A binder to this IS891/IS1136/IS1341 transposase domain-containing protein faced a mixed surface, where leucine and tyrosine side chains lay among charged and amide groups on helices and adjoining loops. The problem was to cover the greasy patches without stripping water from polar groups and leaving them unpartnered. All structures and binding outcomes here were predictions, with no experimental measurements behind them.

Target sequence: MGAYCLEIVYEQPSSSSQEGERYAFIDLGLNNLAAVTSSIPEFQPTLVCGKALKSCNQKYNKTLAKLKSELPSLQKTSKRIQGLTLKRNCQVDYYLHTASKYIIDKLLAHQINLLVIGHNQGWKQNINIGDRNNQSFVNIPHSRLIEQLTYKANLVGIEVKTTNESYTSKCSFLDLESIQKQKSYLGKRIKRGLFRSSSGYFYGADINGSLNIGRKVVGEAAFSGNPIERFVVNPVRVKAYKANSRCNICVQN

Starting design, a helical minibinder of 67 residues: MTVEELLRLYFKQNGLKEEYFDIYYRLLRKKYPEYVEKDDVSIEEFNEMMSEFEENFSEEIWKDFEQ

Here is the predicted structure of the unmutated complex.
Amino acid sequence: MGAYCLEIVYEQPSSSSQEGERYAFIDLGLNNLAAVTSSIPEFQPTLVCGKALKSCNQKYNKTLAKLKSELPSLQKTSKRIQGLTLKRNCQVDYYLHTASKYIIDKLLAHQINLLVIGHNQGWKQNINIGDRNNQSFVNIPHSRLIEQLTYKANLVGIEVKTTNESYTSKCSFLDLESIQKQKSYLGKRIKRGLFRSSSGYFYGADINGSLNIGRKVVGEAAFSGNPIERFVVNPVRVKAYKANSRCNICVQN
Amino acid sequence: MTVEELLRLYFKQNGLKEEYFDIYYRLLRKKYPEYVEKDDVSIEEFNEMMSEFEENFSEEIWKDFEQ
């Protein structure tokens, strides 16, 4: 007979369906597309690699430059150039899909109920995306990734908040430094993606930024009950398109 | 359901932009005609096809699309 339960799951968001305060945090970047951390002590921090996007754009730029050099005088584009651009844009969107799916699947597996994403409003206001057909890798569409993360999170009952990431990369998470402009910061970002705390403890710089994004919104009490160093353990590094579970149609019959 | 109908669901559930639907469908029709030509494809068959498609996405899509 009829199955009553199959059509409701993703249309009935429940902010209280997952017990407790289970939070995750994301700092978006270029070399690491996303740095994913959590206030859950068993959550392994994760760096989602952005190199596939960089490679895609570099190949596109090389081919585009060749096709433009072959254009008749005064002609700025062609059907072949338009097709190449659409192909590149489709590939970028697909990669962002695999990254967002991987991230949300991981959050769901850890019963996360709130995701905090850092963003930089001033950065986007200063970049004309329409002119980025000159193929700078600063054209990574972080706004599209945020859109996909938000869409997928909402489908599984994970609430999403965004916050301004100002000073989050400079302030020290391990020192619980107030997230604001400082005359002298307690820690320092150093080479090779490391951050050094005031006591000389080294950990991932992107992990530092991600955790600061989180504590800015959810407060420092979210990390209580554990040594603070538990949250800055070495991350796993993933290529989402290789680590992704199957992109399946989910039907509950 | 046909592959075309299942691909619509796939796009909706995964938040893919509709402007890329014809690209996906054209590539699936070329690579997997045995599935695309069927009047009724199970969800399991569709998910298996998409798993293979996604594993080869970056290599085959480039060559086929530029033609």

Trial 1 made G15->S and K17->G in the loop after the binder's first helix. G15 had a backbone hydrogen bond to target R144, while K17 lay against target D93 and R144. By the model, the variant was less likely to bind, and the start remained the current lead. No reliable placement emerged, but removing one glycine and adding another may have changed the loop's preferred shape.

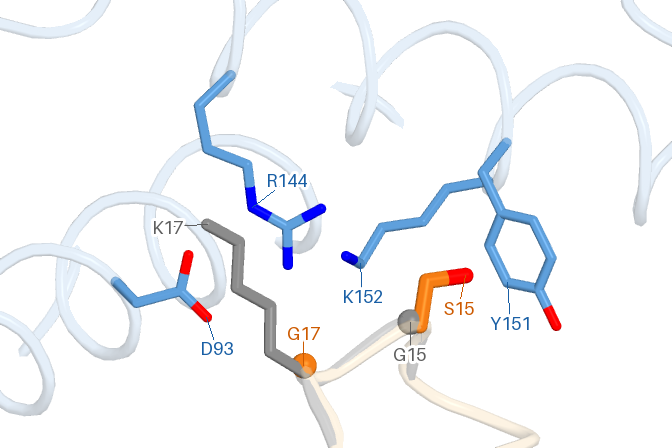
G15->S and K17->G on the earlier pose near target D93 and R144, with old side chains gray, new ones orange and target residues blue. Here and below, any dashes link polar atoms that lie close in one sampled model; only those that persist from model to model count as bonds in the text.

Trial 2 combined I23->T, F46->I, F57->M and F65->W. The old side chains touched, respectively, target L86 and C90, I249, Q91 and Y94, and L86 and K87. Predicted binding became less likely, and the set was dropped. The pose was uncertain, though reshaping so much hydrophobic surface plausibly spoiled the fit.

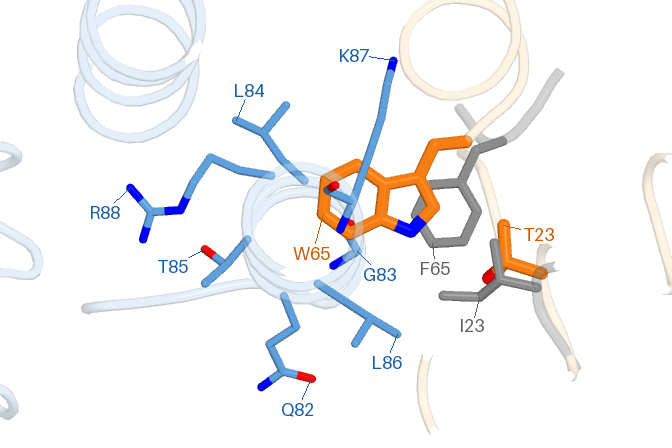
F65->W and I23->T on the earlier pose, beside target L86 and K87.

Trial 3 introduced Q13->W in helix 1 and F46->W in helix 4. Both old residues touched target I249, and Q13 hydrogen-bonded to the backbone of target C250. The model judged this variant more likely to bind, making it the current lead. In a shifted pose, W13 lay against target L155 and made a backbone hydrogen bond to target Y151, while W46 had no lasting partner. The new hydrophobic contact may have helped, but neither mutation was tested alone.

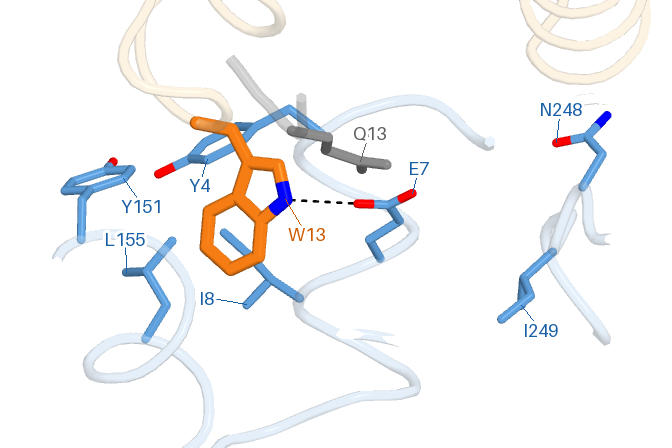
Q13->W with target Y151, L155 and I249.

Trial 4 paired the reversions W13->Q and W46->F with E55->S, beside target S245, and K63->D, previously without a partner. Modelled binding was about as likely as before, so the current lead stayed. The restored residues regained target I249, and D63 formed a salt bridge with target K87, perhaps offsetting whatever the tryptophans had supplied.

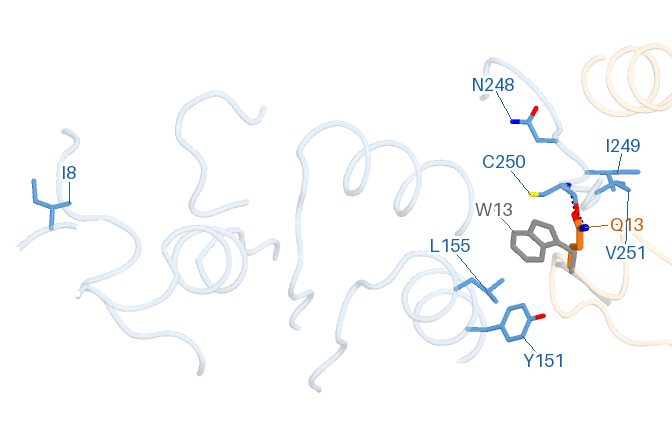
W13->Q with target L155, I249 and C250.

Trial 5 tried W13->F, at the contact with target Y151 and L155, and E54->I, where the glutamate grazed target Y94 and S245. This was far less likely to bind, by the model, and was discarded. With no dependable pose, either the smaller ring or the loss of an acid near a basic target loop could have been responsible.

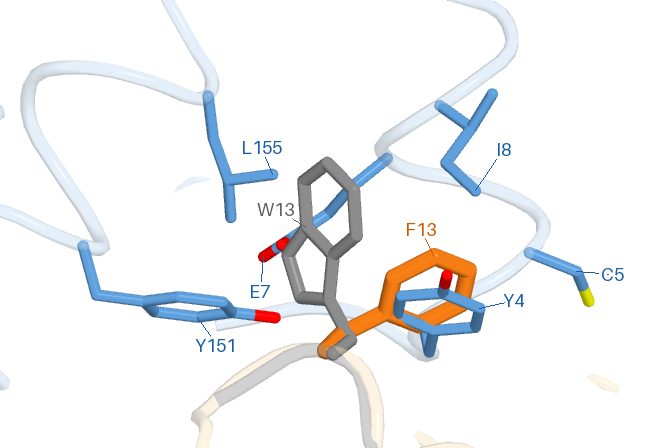
W13->F on the earlier pose, near target Y151 and L155.

Trial 6 made L9->K, E54->Q, E59->S and K63->A. Binder E59 had a salt bridge to target K59, E54 brushed target Y94 and S245, and the others lacked regular partners. The predicted chance of binding fell sharply, and nothing was kept. The binder could not be placed reliably; removing two acids may have suited the target's positive charges poorly.

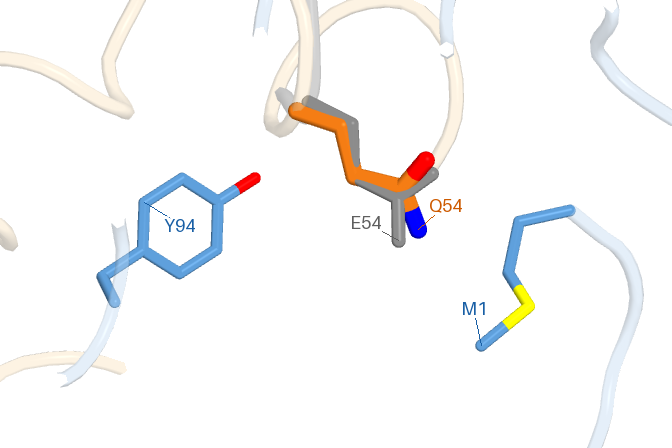
E54->Q on the earlier pose, with target M1 and Y94.

Trial 7 brought E19->R, W46->F, S51->G and F57->A. F57 rested on target Y94, E19 and S51 skimmed target L86 and N248 respectively, and W46 was unengaged. The model rated binding far less likely, leaving the current lead in place. No clear pose was available, but losing an aromatic contact and putting flexible glycine into a helix were both plausible costs.

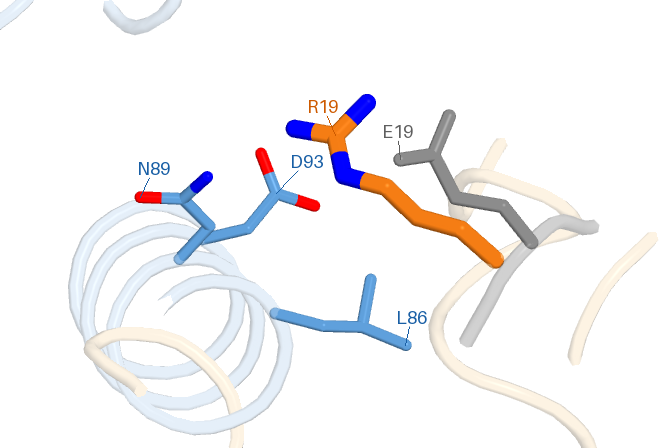
E19->R on the earlier pose, near target L86, N89 and D93.

Trial 8 coupled W13->E, replacing the ring against target L155, with I61->L at a helix 4 position lacking stable contact. The pair was more likely to bind in the model and was carried forward. The binder shifted, L61 settled against target K87 and Q91, and binder S58 hydrogen-bonded to that same glutamine. E13 made only glancing contacts. Leucine generally suits helices better than isoleucine, so a better-seated helix 4 was a reasonable, unproven explanation.

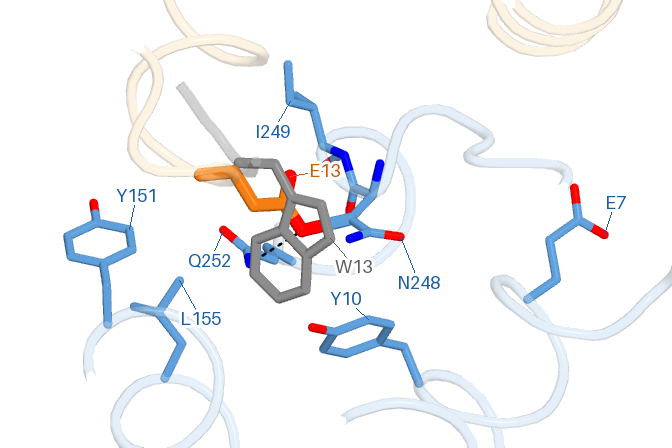
W13->E with target Y10, Y151 and L155.

Trial 9 made E13->W, N14->S, E60->Y and Q67->E. Beside the loosely engaged E13, N14 touched target H97 and had a backbone hydrogen bond to target K152; the other two had no firm contacts. Computed binding became more likely, giving a new current lead. W13 now lay on target L6 and Y10, S14 preserved the asparagine's contacts, and binder L16 and K17 engaged target D93. Y60 and E67 remained free, which suggested that the gain arose around helix 1 and its loop.

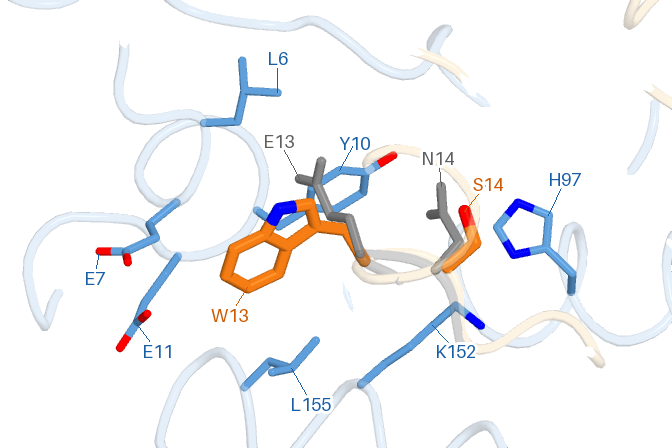
E13->W and N14->S with target L6, Y10, H97 and K152.

Trial 10 tested Y20->F, I43->L, S51->N and S58->A. Y20, in helix 2, sat among target L86, N89, C90 and D93. I43 touched target I249 and V251, S51 grazed target R246, and S58 bonded to target Q91. The variant was far less likely to bind, by the model, and was set aside. Lost hydroxyl groups might have mattered, but there was no trustworthy pose to check.

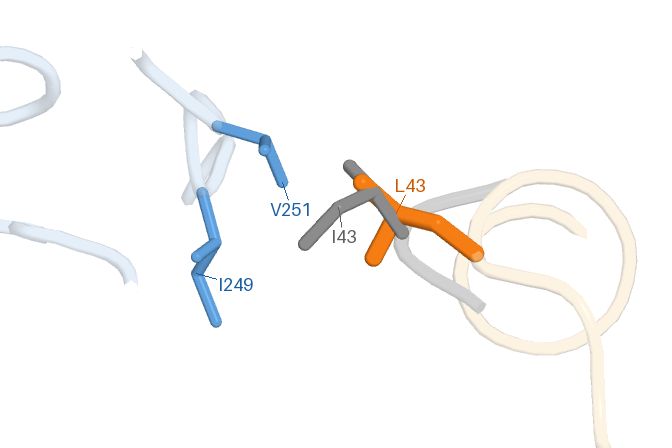
I43->L on the earlier pose, beside target I249 and V251.

Trial 11 joined K17->S to N47->E. K17 lay along target R144, despite their like charges, and N47 lightly touched target R246, C247 and I249. Binding was predicted to be much less likely, so neither was retained. In the altered pose, S17 kept the backbone bond to target D93 but lost R144, and E47 only brushed target S245. The long side chain's packing may have outweighed its charge repulsion, although the new acid could also have hurt.

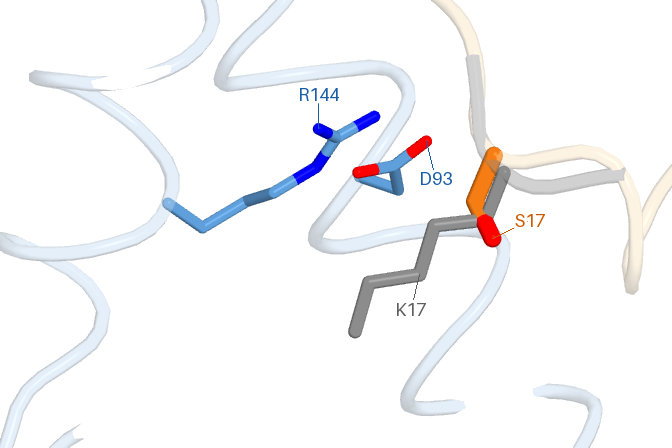
K17->S with target D93 and R144.

Trial 12 made D22->P and R29->K in helix 2, and E52->D and K63->E in helix 4, all at positions without persistent target contact. The model found the result more likely to bind, and it became the current lead. The new residues were equally unengaged, so their contacts did not explain the gain. Elsewhere, binder E54 gained hydrogen bonds to target S245 and binder E55 a salt bridge to target K242, suggesting an indirect effect.

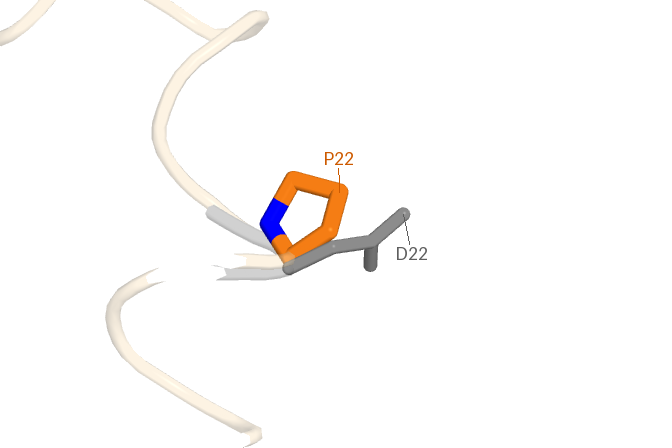
D22->P, with no target residue near enough to draw.

Trial 13 applied E55->Q at that salt bridge and F65->D where the ring leaned on target K87. The predicted likelihood of binding was essentially unchanged, and the current lead stood. The links to target K242 and S245 largely disappeared, while D65 formed a salt bridge with K87, possibly compensating. A lysine can offer either its hydrocarbon stem or its charged tip.

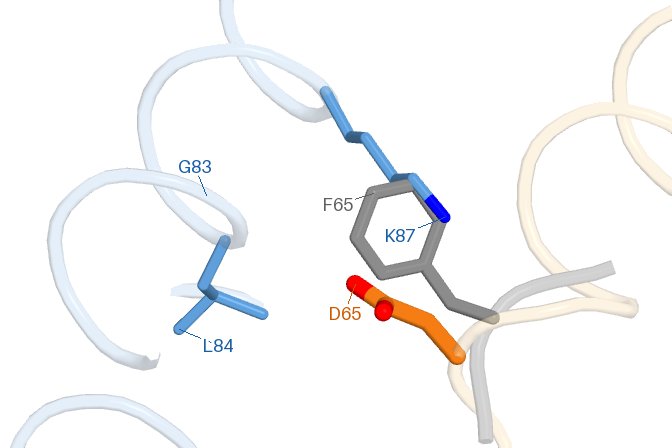
F65->D with target G83, L84 and K87.

Trial 14 combined Y20->Q, amid target L86, N89, C90 and D93, with S51->A, at the fringe of target K242 and R246. By the model, binding was far less likely, and the pair was dropped. Q20 retained only target C90, A51 still grazed R246, and binder E54 and E55 lost their polar links to the target loop. Losing the broad aromatic contact seemed the likelier cause, though it was not isolated.

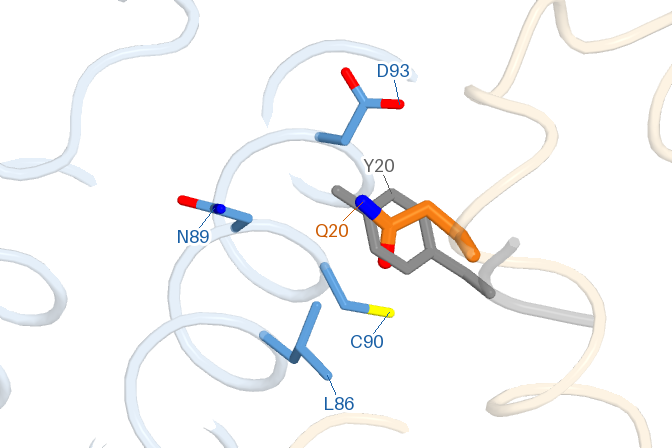
Y20->Q with target L86, N89, C90 and D93.

Trial 15 made W13->L, K17->R, I43->L and S58->A. The old residues met, respectively, target L6, Y10 and L155; D93 and R144; C247, faintly; and Q91. The variant was about equally likely to bind in the model and was not adopted. The pose moved, L13 held only target L6, R17 preserved the lysine's contacts, L43 was free, and A58 lost the hydrogen bond. Tolerance of the latter two mutations pointed toward binder positions 20 or 51 as the trouble in trial 10.

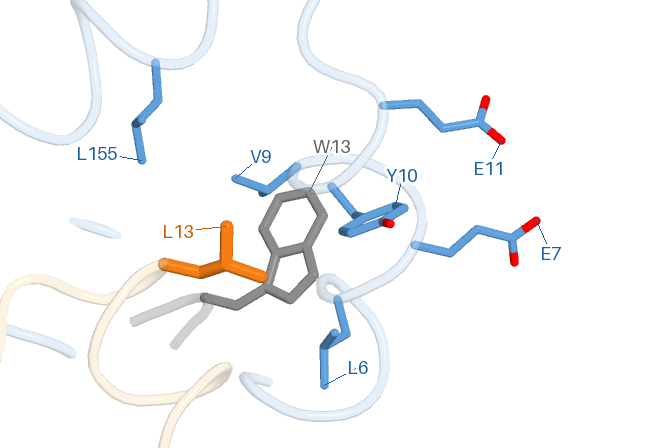
W13->L with target L6, Y10 and L155.

Trial 16 tried K12->L, K17->H, E55->I and F65->H, at contacts with target Y151, D93 and R144, K242, and K87, respectively. Modelled binding was about as likely as before, and the current lead was kept. Despite a shift, L12 and H17 retained their backbone bonds, and H17 hydrogen-bonded to target R144. I55 lost the salt bridge and H65 disengaged, so relief of repulsion at R144 may have balanced those losses.

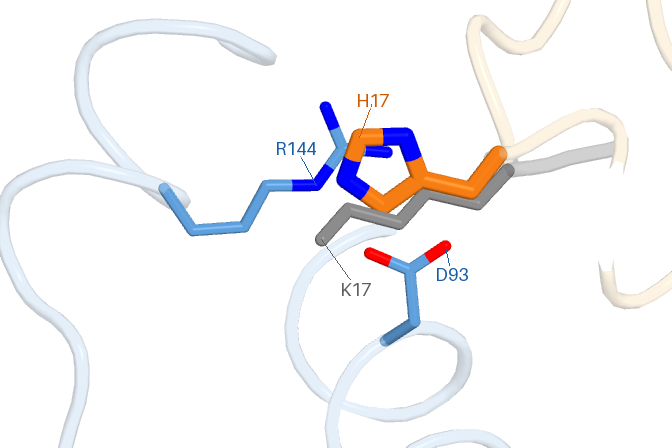
K17->H with target D93 and R144.

The best design overall came from trial 12 and was far more likely to bind than the start, by the model. It carried Q13->W, N14->S, D22->P, R29->K, F46->W, E52->D, E60->Y, I61->L, K63->E and Q67->E, and its interface was confidently predicted.

Final sequence: MTVEELLRLYFKWSGLKEEYFPIYYRLLKKKYPEYVEKDDVSIEEWNEMMSDFEENFSEYLWEDFEE

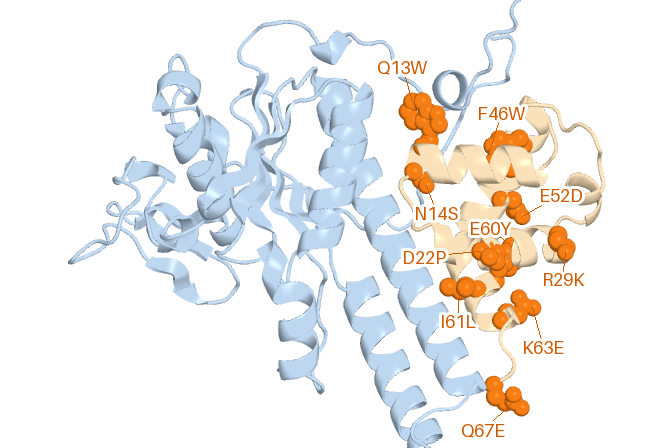
The final complex, with the target pale blue, the binder pale orange and side chains differing from the start as orange spheres.

The predictions favored a hydrophobic face along the target helix from L84 to H97, supplied by binder L16, Y20, I23, Y24, F57, L61 and W62. Backbone hydrogen bonds from binder positions 12 to 17 secured target D93, R144, Y151 and K152, with glycine at 15 and lysine, arginine or histidine at 17 in the better designs. Binder W13 covered target L6, Y10 and L155, although that position accepted quite different residues. Acids at binder 54 and 55 suited the target loop around K242 and S245, but their individual bonds were dispensable. Since mutations always came in groups, the cautions remained inferences: the predictions favored keeping Y20, S51, E54 and F57 in the binder, and avoiding a very small residue at 17 or a glycine within helix 4.